Biochemist: A tryptophan marks this site on an NlpC/P60 domain-containing protein from an Actinomycetota bacterium.

The target sequence is: MISLVVAGTPAMADSELGVGTEIGASWAPGRLILVSRSEPTMRPIGVSHSPAKAVKYLMELADAKAGGYLGHCLKLADDAYMPKGPRVGSALEQWHRAKDAGVAHPKDPDPPVGAQMFWDPGHYAGHIATYVGDGRAVTNMPDGSVKAIKWRSMNDWGPYLGWASPYYK

The starting 76-residue minibinder is: DDDEDDDDEDEELMHEFMRIMRKLFKVMRKAGMSKESTDKIYEEILNNKNVKDNKDGVKYLQEKLDRVKAAVKAAQ

This is the structural model for those sequences.
């Protein structure tokens, strides 16, 4: 059981304030709840950053309302992970690469934190955002700003394709 | 917090922009436009200065959609 927590189930530990961490039904009022099941494993390949570090990178950009990513949704998602392996040319290519590698989860509405999420907005580049928890994902907005938004809002932008573990090989 | 109301309005305008964008690309795809032409139009839209102002961006894109629809209809 020990090795299972490699994928970032820090949760059973000392969750700081005695209230919930990632642990599902987490710390209920007045007691500790042990989570017996492991979260689905997301294991990025060919990256320099953990999912937690990637999310931190993205949330810092969102808090700053950073620019510089207009039209570059894939670059934003890639930069969060600082890949050691090759980047591809579009969000749709990243989705297809993840599918070919067996790490895509088509139409799955329950991404783990750090997952790359994909949409088909009708142009050939596609769209990608990174899931940061609490129903939100970080992406570049049409005005160029980086924002954390409710991820289901992007279903208006095009059909949701699913999520994938970051894959750079 | 009421200070977030402006951000909510801007975000909604950005979602409206993306809804119009989706409609535009549906029209272009149905008209049989090539990937190359579609990609160039996408870059044109995102590089247009009006998209930096969310109201101007929505207006710009709605006008572009209307013109493309009219051109497609006129070619039929």
């Amino acid at each position: 059981m020990i090795s299972l927590v490699v994928a970032g189930t820090p949760a059973m530990a000392d969750s700081e304030l005695g209230v919930g961490t990632e642990i599902g039904a987490s710390w209920a009022p007045g007691r500790l709840i042990l989570v017996s099941r492991s979260e689905p494993t997301m294991r990025p390949i060919g990256v320099s950053h953990s999912p937690a570090k990637a999310v931190k990178y993205l949330m810092e950009l969102a808090d700053a309302k950073a620019g510089g990513y207009l039209g570059h949704c894939l670059k934003l998602a890639d930069d969060a992970y600082m890949p050691k392996g090759p980047r591809v040319g579009s969000a749709l290519e990243q989705w297809h690469r993840a599918k070919d590698a067996g790490v895509a989860h088509p139409k799955d509405p329950d991404p783990p934190v750090g997952a790359q999420m994909f949409w088909d907005p009708g142009h050939y580049a596609g769209h990608i955002a990174t899931y940061v928890g609490d129903g939100r994902a970080v992406t570049n907005m049409p005005d160029g700003s980086v924002k954390a938004i409710k991820w289901r809002s992007m279903n208006d932008w095009g059909p949701y394709l699913g999520w994938a573990s970051p894959y750079y090989k | 917090d009421d200070d977030e109301d402006d951000d909510d309005e801007d975000e909604e305008l950005m979602h409206e922009f993306m809804r119009i964008m989706r409609k535009l690309f549906k029209v272009m795809r149905k008209a049989g436009m090539s990937k190359e032409s579609t990609d160039k139009i996408y870059e044109e839209i995102l590089n247009n200065k009006n998209v930096k102002d969310n109201k101007d961006g929505v207006k710009y894109l709605q006008e572009k959609l209307d013109r493309v629809k009219a051109a497609v209809k006129a070619a039929q």

How do they meet?

Structural biologist: The binder's first helix sets H15, M18 and R22 against that tryptophan, W157, while its second helix reaches target G71, H123 and Y124. Every structure and binding effect here comes from computation rather than experiment. Each trial mutates the best binder so far, the incumbent.

Biochemist: Is M33F/Y42E a stronger binder than the start?

Structural biologist: No, it is predicted to be far weaker, with no reliable placement. Binder loop residue M33 grazes target Y124, and second-helix Y42 rests against target H123. Losing that aromatic packing may hurt, but neither mutation is isolated.

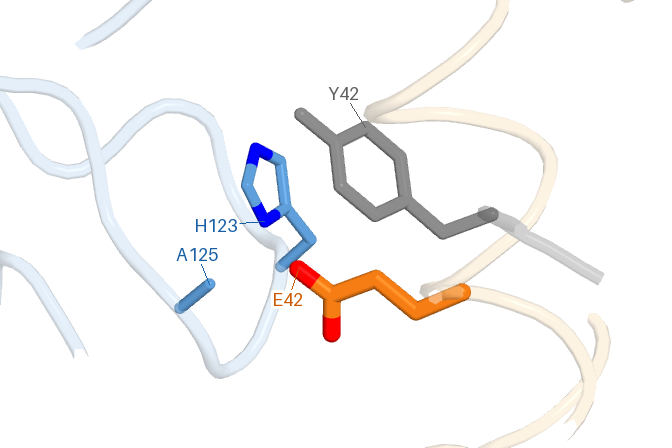
Y42E near target H123 and A125, with the old side chain gray, the new orange and target residues blue. These views use one predicted model apiece and draw its polar contacts as dashes; some don't hold up in repeat predictions, and the text doesn't count them.

Biochemist: Is H15R/L46D predicted to improve on the incumbent?

Structural biologist: No, a large step backward, leaving the pose uncertain. Binder H15 touches target S153 and hydrogen-bonds to W157, while binder L46 covers target G71. Charged replacements may suit these close contacts poorly.

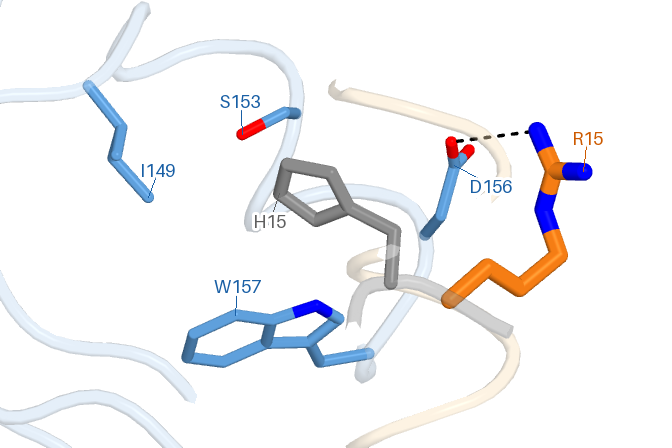
H15R near target I149, S153, D156 and W157.

Biochemist: Say we introduce E11R/M14F. Gain, loss or no real change?

Structural biologist: A large predicted loss, without a dependable pose. On the first helix, E11 forms a salt bridge with target K147, and M14 lies against target M141, P142 and D143. Arginine could repel the lysine, and phenylalanine could crowd its neighbours.

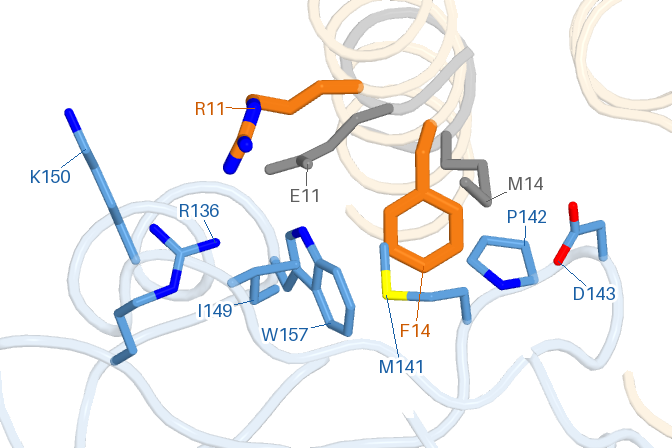
E11R/M14F near target R136, M141, P142 and D143.

Biochemist: Does Y42L/L46T hold the target more tightly?

Structural biologist: Seemingly not; its predicted grip loosens and its placement is unclear. Both second-helix side chains shrink, perhaps reducing their coverage of target H123 and G71.

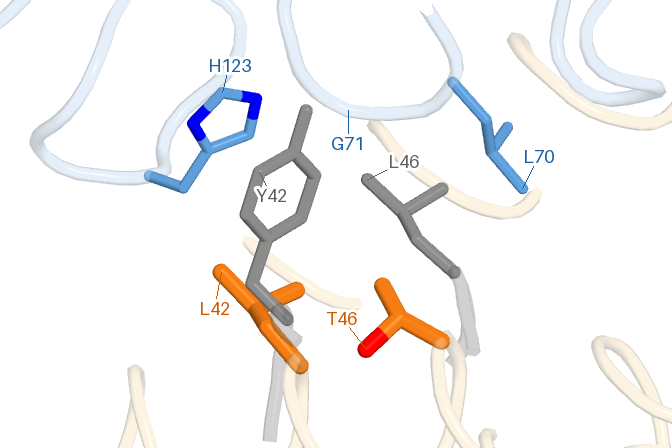
Y42L/L46T near target L70, G71 and H123.

Biochemist: Is M14Q/R29H a stronger binder?

Structural biologist: No, far weaker in the prediction. It replaces the packed methionine and a first-helix arginine that hydrogen-bonds to the backbone of target G122. With no trustworthy pose, the new contacts are unknown.

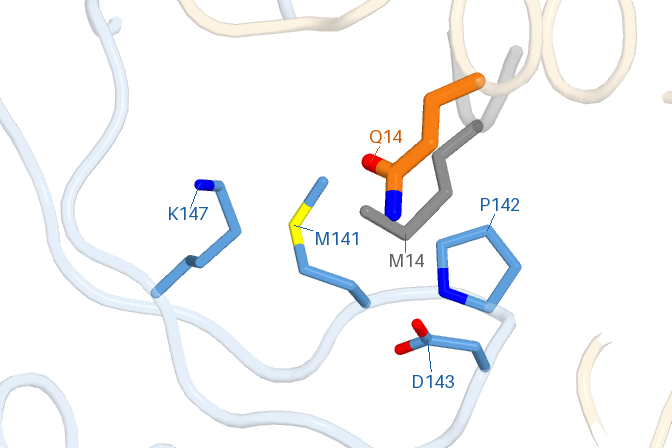
M14Q near target M141, P142, D143 and K147.

Biochemist: Is M14Q/K35Q predicted to be an improvement?

Structural biologist: No, a large step backward, again with uncertain placement. Second-helix K35 originally leans on target Y124. This trial and the previous one share M14Q, but neither tests it alone.

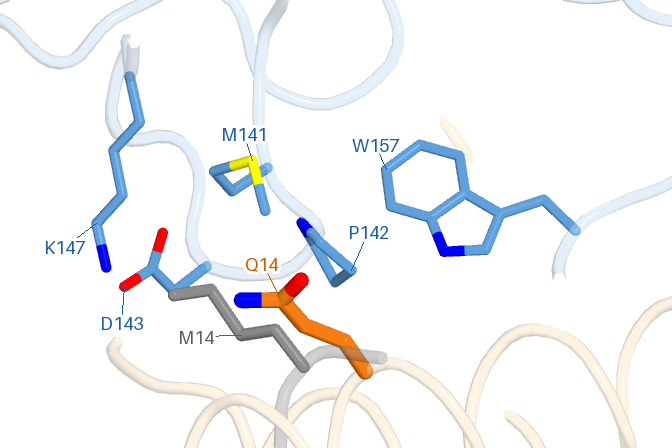
M14Q near target M141, P142, D143, K147 and W157.

Biochemist: Suppose we make E9L/R22H. Gain, loss or neither?

Structural biologist: A predicted gain, so it becomes the incumbent. First-helix position 9 makes no lasting target contact either way. H22 gives up arginine's hydrogen bond to the target N155 backbone, keeps W157 and G158, and adds P121; a compact ring may fit that loop better. Binder Y42 and E43 also pick up target Y124, E43 with a hydrogen bond, as binder K35 slips off it. Neither mutation earns sole credit.

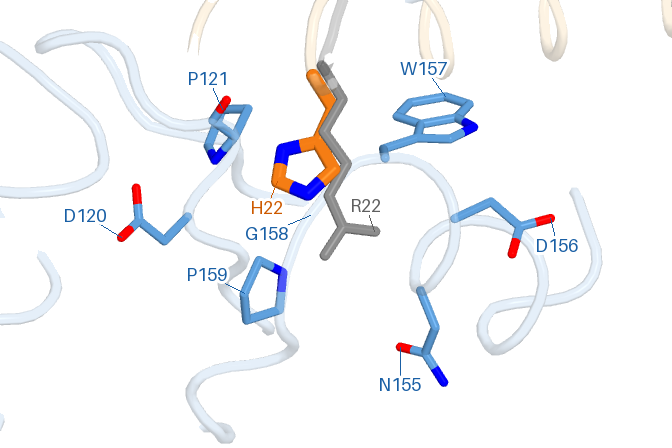
R22H near target P121, N155, W157 and G158.

Biochemist: Does M14Q/R29K hold on more tightly?

Structural biologist: Seemingly yes, far more tightly in the model, and both mutations carry forward. Q14 still packs against target M141 and P142 and adds hydrogen bonds to D143, S145 and K147. Binder N54 also bonds to target D143, while K29 loses the salt bridge the incumbent's R29 makes with target D120. Glutamine's amide both donates and accepts hydrogen bonds, plausibly suiting this polar patch. Given its earlier losses, any benefit apparently depends on the accompanying residues.

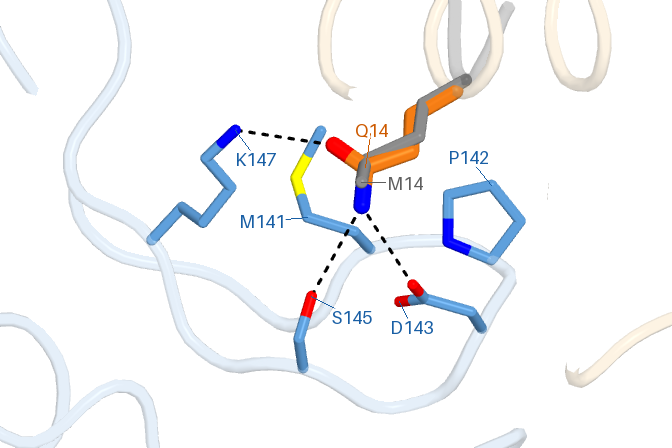
M14Q near target M141, P142, D143, S145 and K147.

Biochemist: Is E4T/E16K stronger than this incumbent?

Structural biologist: No, it is predicted to be equivalent and is not kept. Neither first-helix position engages the target steadily, before or after, although binder R19 loses its salt bridge to target D156.

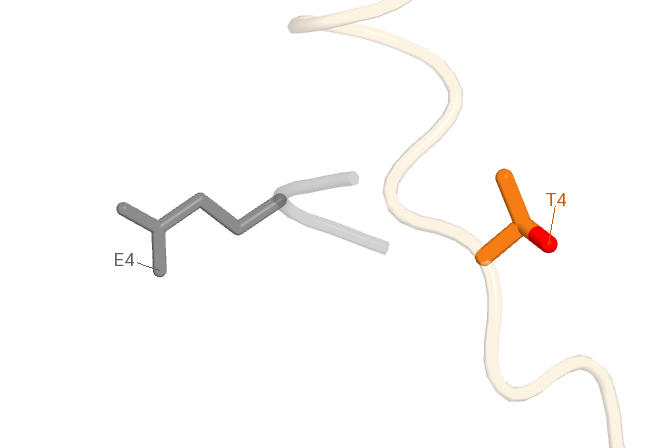
E4T, with no target residue close enough to draw.

Biochemist: Is D3M/K49M expected to be an improvement?

Structural biologist: No, a step backward. Both loop positions start without stable contacts, and only M49 gains any, with target L70 and P142. Meanwhile binder K52, L46 and Q14 lose target L70, G71 and S145, respectively. The new packing may displace more useful interactions.

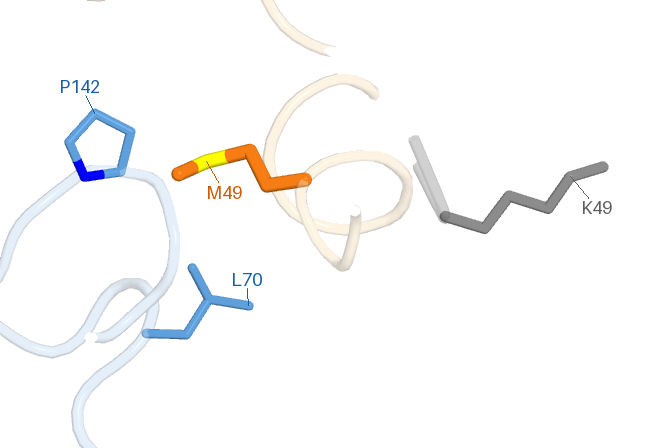
K49M near target L70 and P142.

Biochemist: Say we add S37A/D39N. Gain, loss or no real change?

Structural biologist: No real predicted change, so the incumbent stays. On the second helix, position 37 remains unengaged, and N39 meets target Y124 as D39 does, suggesting that contact needs no charge.

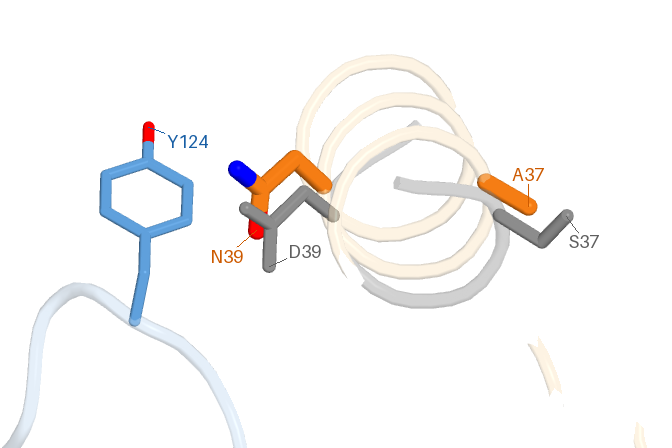
S37A/D39N near target Y124.

Biochemist: Does E11V/F17I grip more tightly?

Structural biologist: Seemingly not; its modelled grip loosens. First-helix I17 preserves phenylalanine's contact with target P142, but V11 only brushes target K147. The missing salt bridge may matter, as may binder Q14 and N54 losing their respective bonds to target S145 and D143.

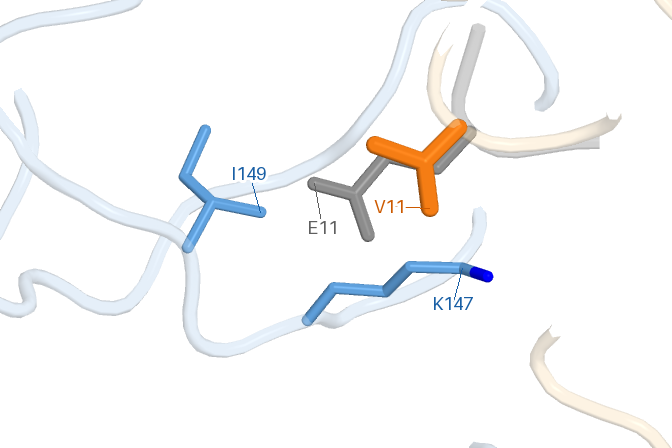
E11V near target K147 and I149.

Biochemist: Is K52L/G57M a stronger binder?

Structural biologist: No, it is computed to be far weaker. Loop position 52 lets go of target L70, and third-helix position 57 stays unengaged. Binder Q14, L46 and N54 lose interactions with target S145, G71 and D143, respectively. New contacts from binder Q14 to target D143 and binder K49 to target P142 apparently cannot compensate.

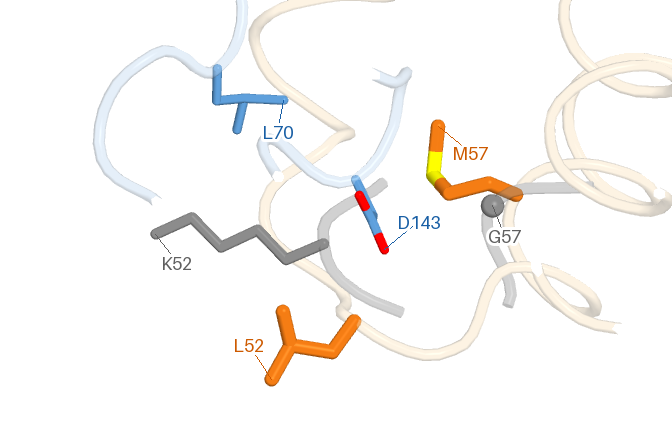
K52L/G57M near target L70 and D143.

Biochemist: Is Q14N/M18L predicted to improve matters?

Structural biologist: No, a large step backward, with no convincing placement. Asparagine may be too short for glutamine's hydrogen bonds, and branched leucine may not span target P142 and W157 as methionine does.

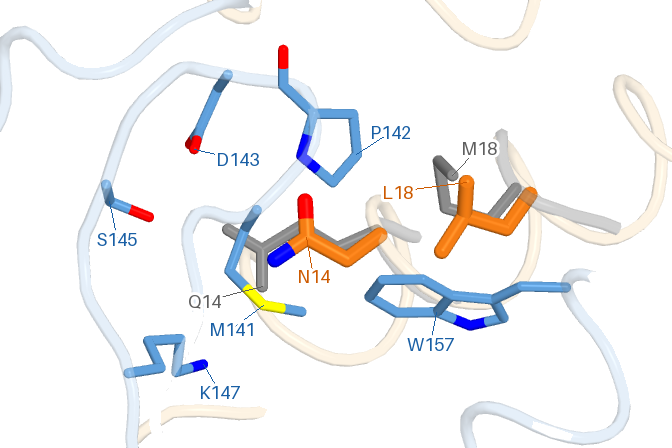
Q14N/M18L near target P142, D143, S145, K147 and W157.

Biochemist: Suppose we make K35Q/K49M. Gain, loss or neither?

Structural biologist: A predicted loss. Position 35 only skims target Y124 either way. M49 again settles on target L70 and P142, and the same three binder contacts disappear, though binder N50 gains target L70. The repetition casts suspicion on K49M.

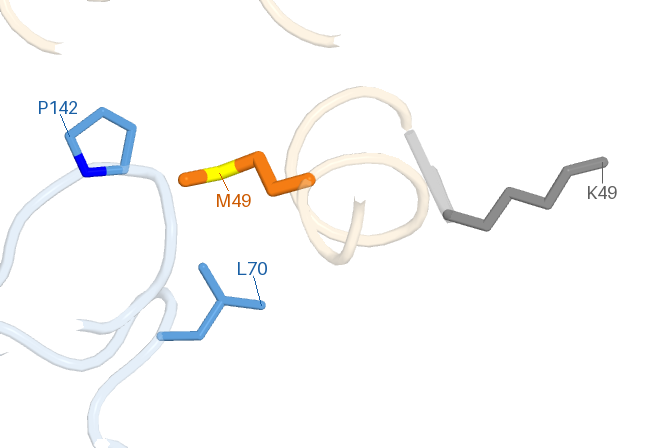
K49M beside target L70 and P142.

Biochemist: Does F17Q/R19Y hold on more tightly?

Structural biologist: Seemingly not; its predicted grip loosens greatly. On the first helix, Q17 still touches target P142, and Y19 touches target D156 without arginine's salt bridge. That bridge also vanishes with E4T/E16K at little cost, so losing hydrophobic cover on the proline may matter more.

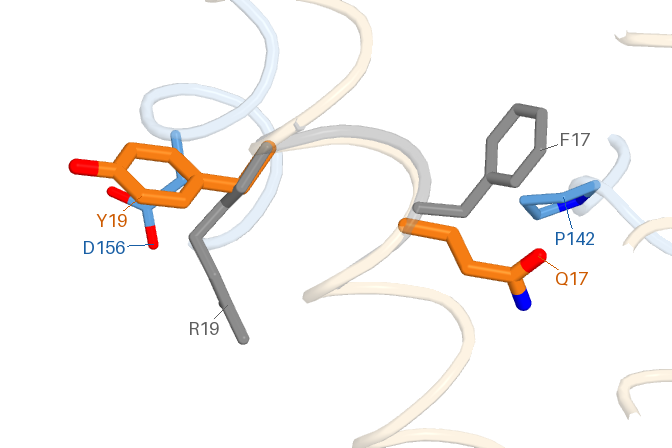
F17Q/R19Y near target P142 and D156.

Biochemist: Which design comes out best?

Structural biologist: E9L/M14Q/R22H/R29K, predicted to bind far better than the start, with a confidently modelled interface.

Its sequence is: DDDEDDDDLDEELQHEFMRIMHKLFKVMKKAGMSKESTDKIYEEILNNKNVKDNKDGVKYLQEKLDRVKAAVKAAQ

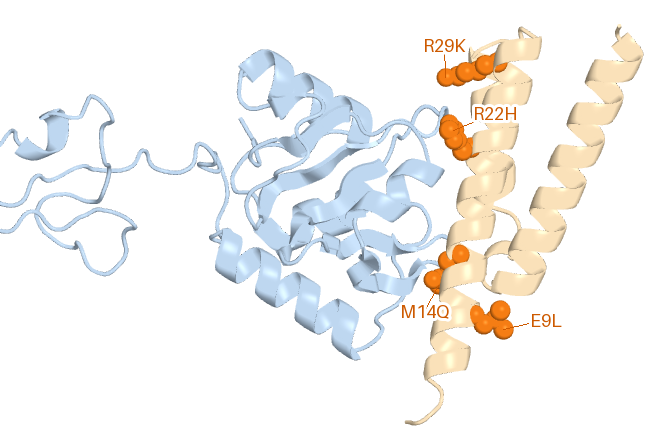
The final complex, target pale blue and binder pale orange, with side chains differing from the start as orange spheres.

Biochemist: What does this target want from a binder?

Structural biologist: The predictions favor hydrophobic F17 and M18 over target P142, and the rings of H15 and H22 beside target W157. In this background, they favor Q14 for reaching target D143, S145 and K147, supported by binder N54. Acidic D7 and E11 complement target K65 and K147, and basic R19 meets target D156. Aromatic F25 and Y42 cover target H123, E43 bonds to target Y124, and L46 and K52 pack against target G71 and L70.

They disfavor variants that remove the acid at 11, shorten 14, make 17 polar, shrink 42 and 46, or disturb the loop at 49 and 52. Those cautions come from paired mutations, so each remains an inference.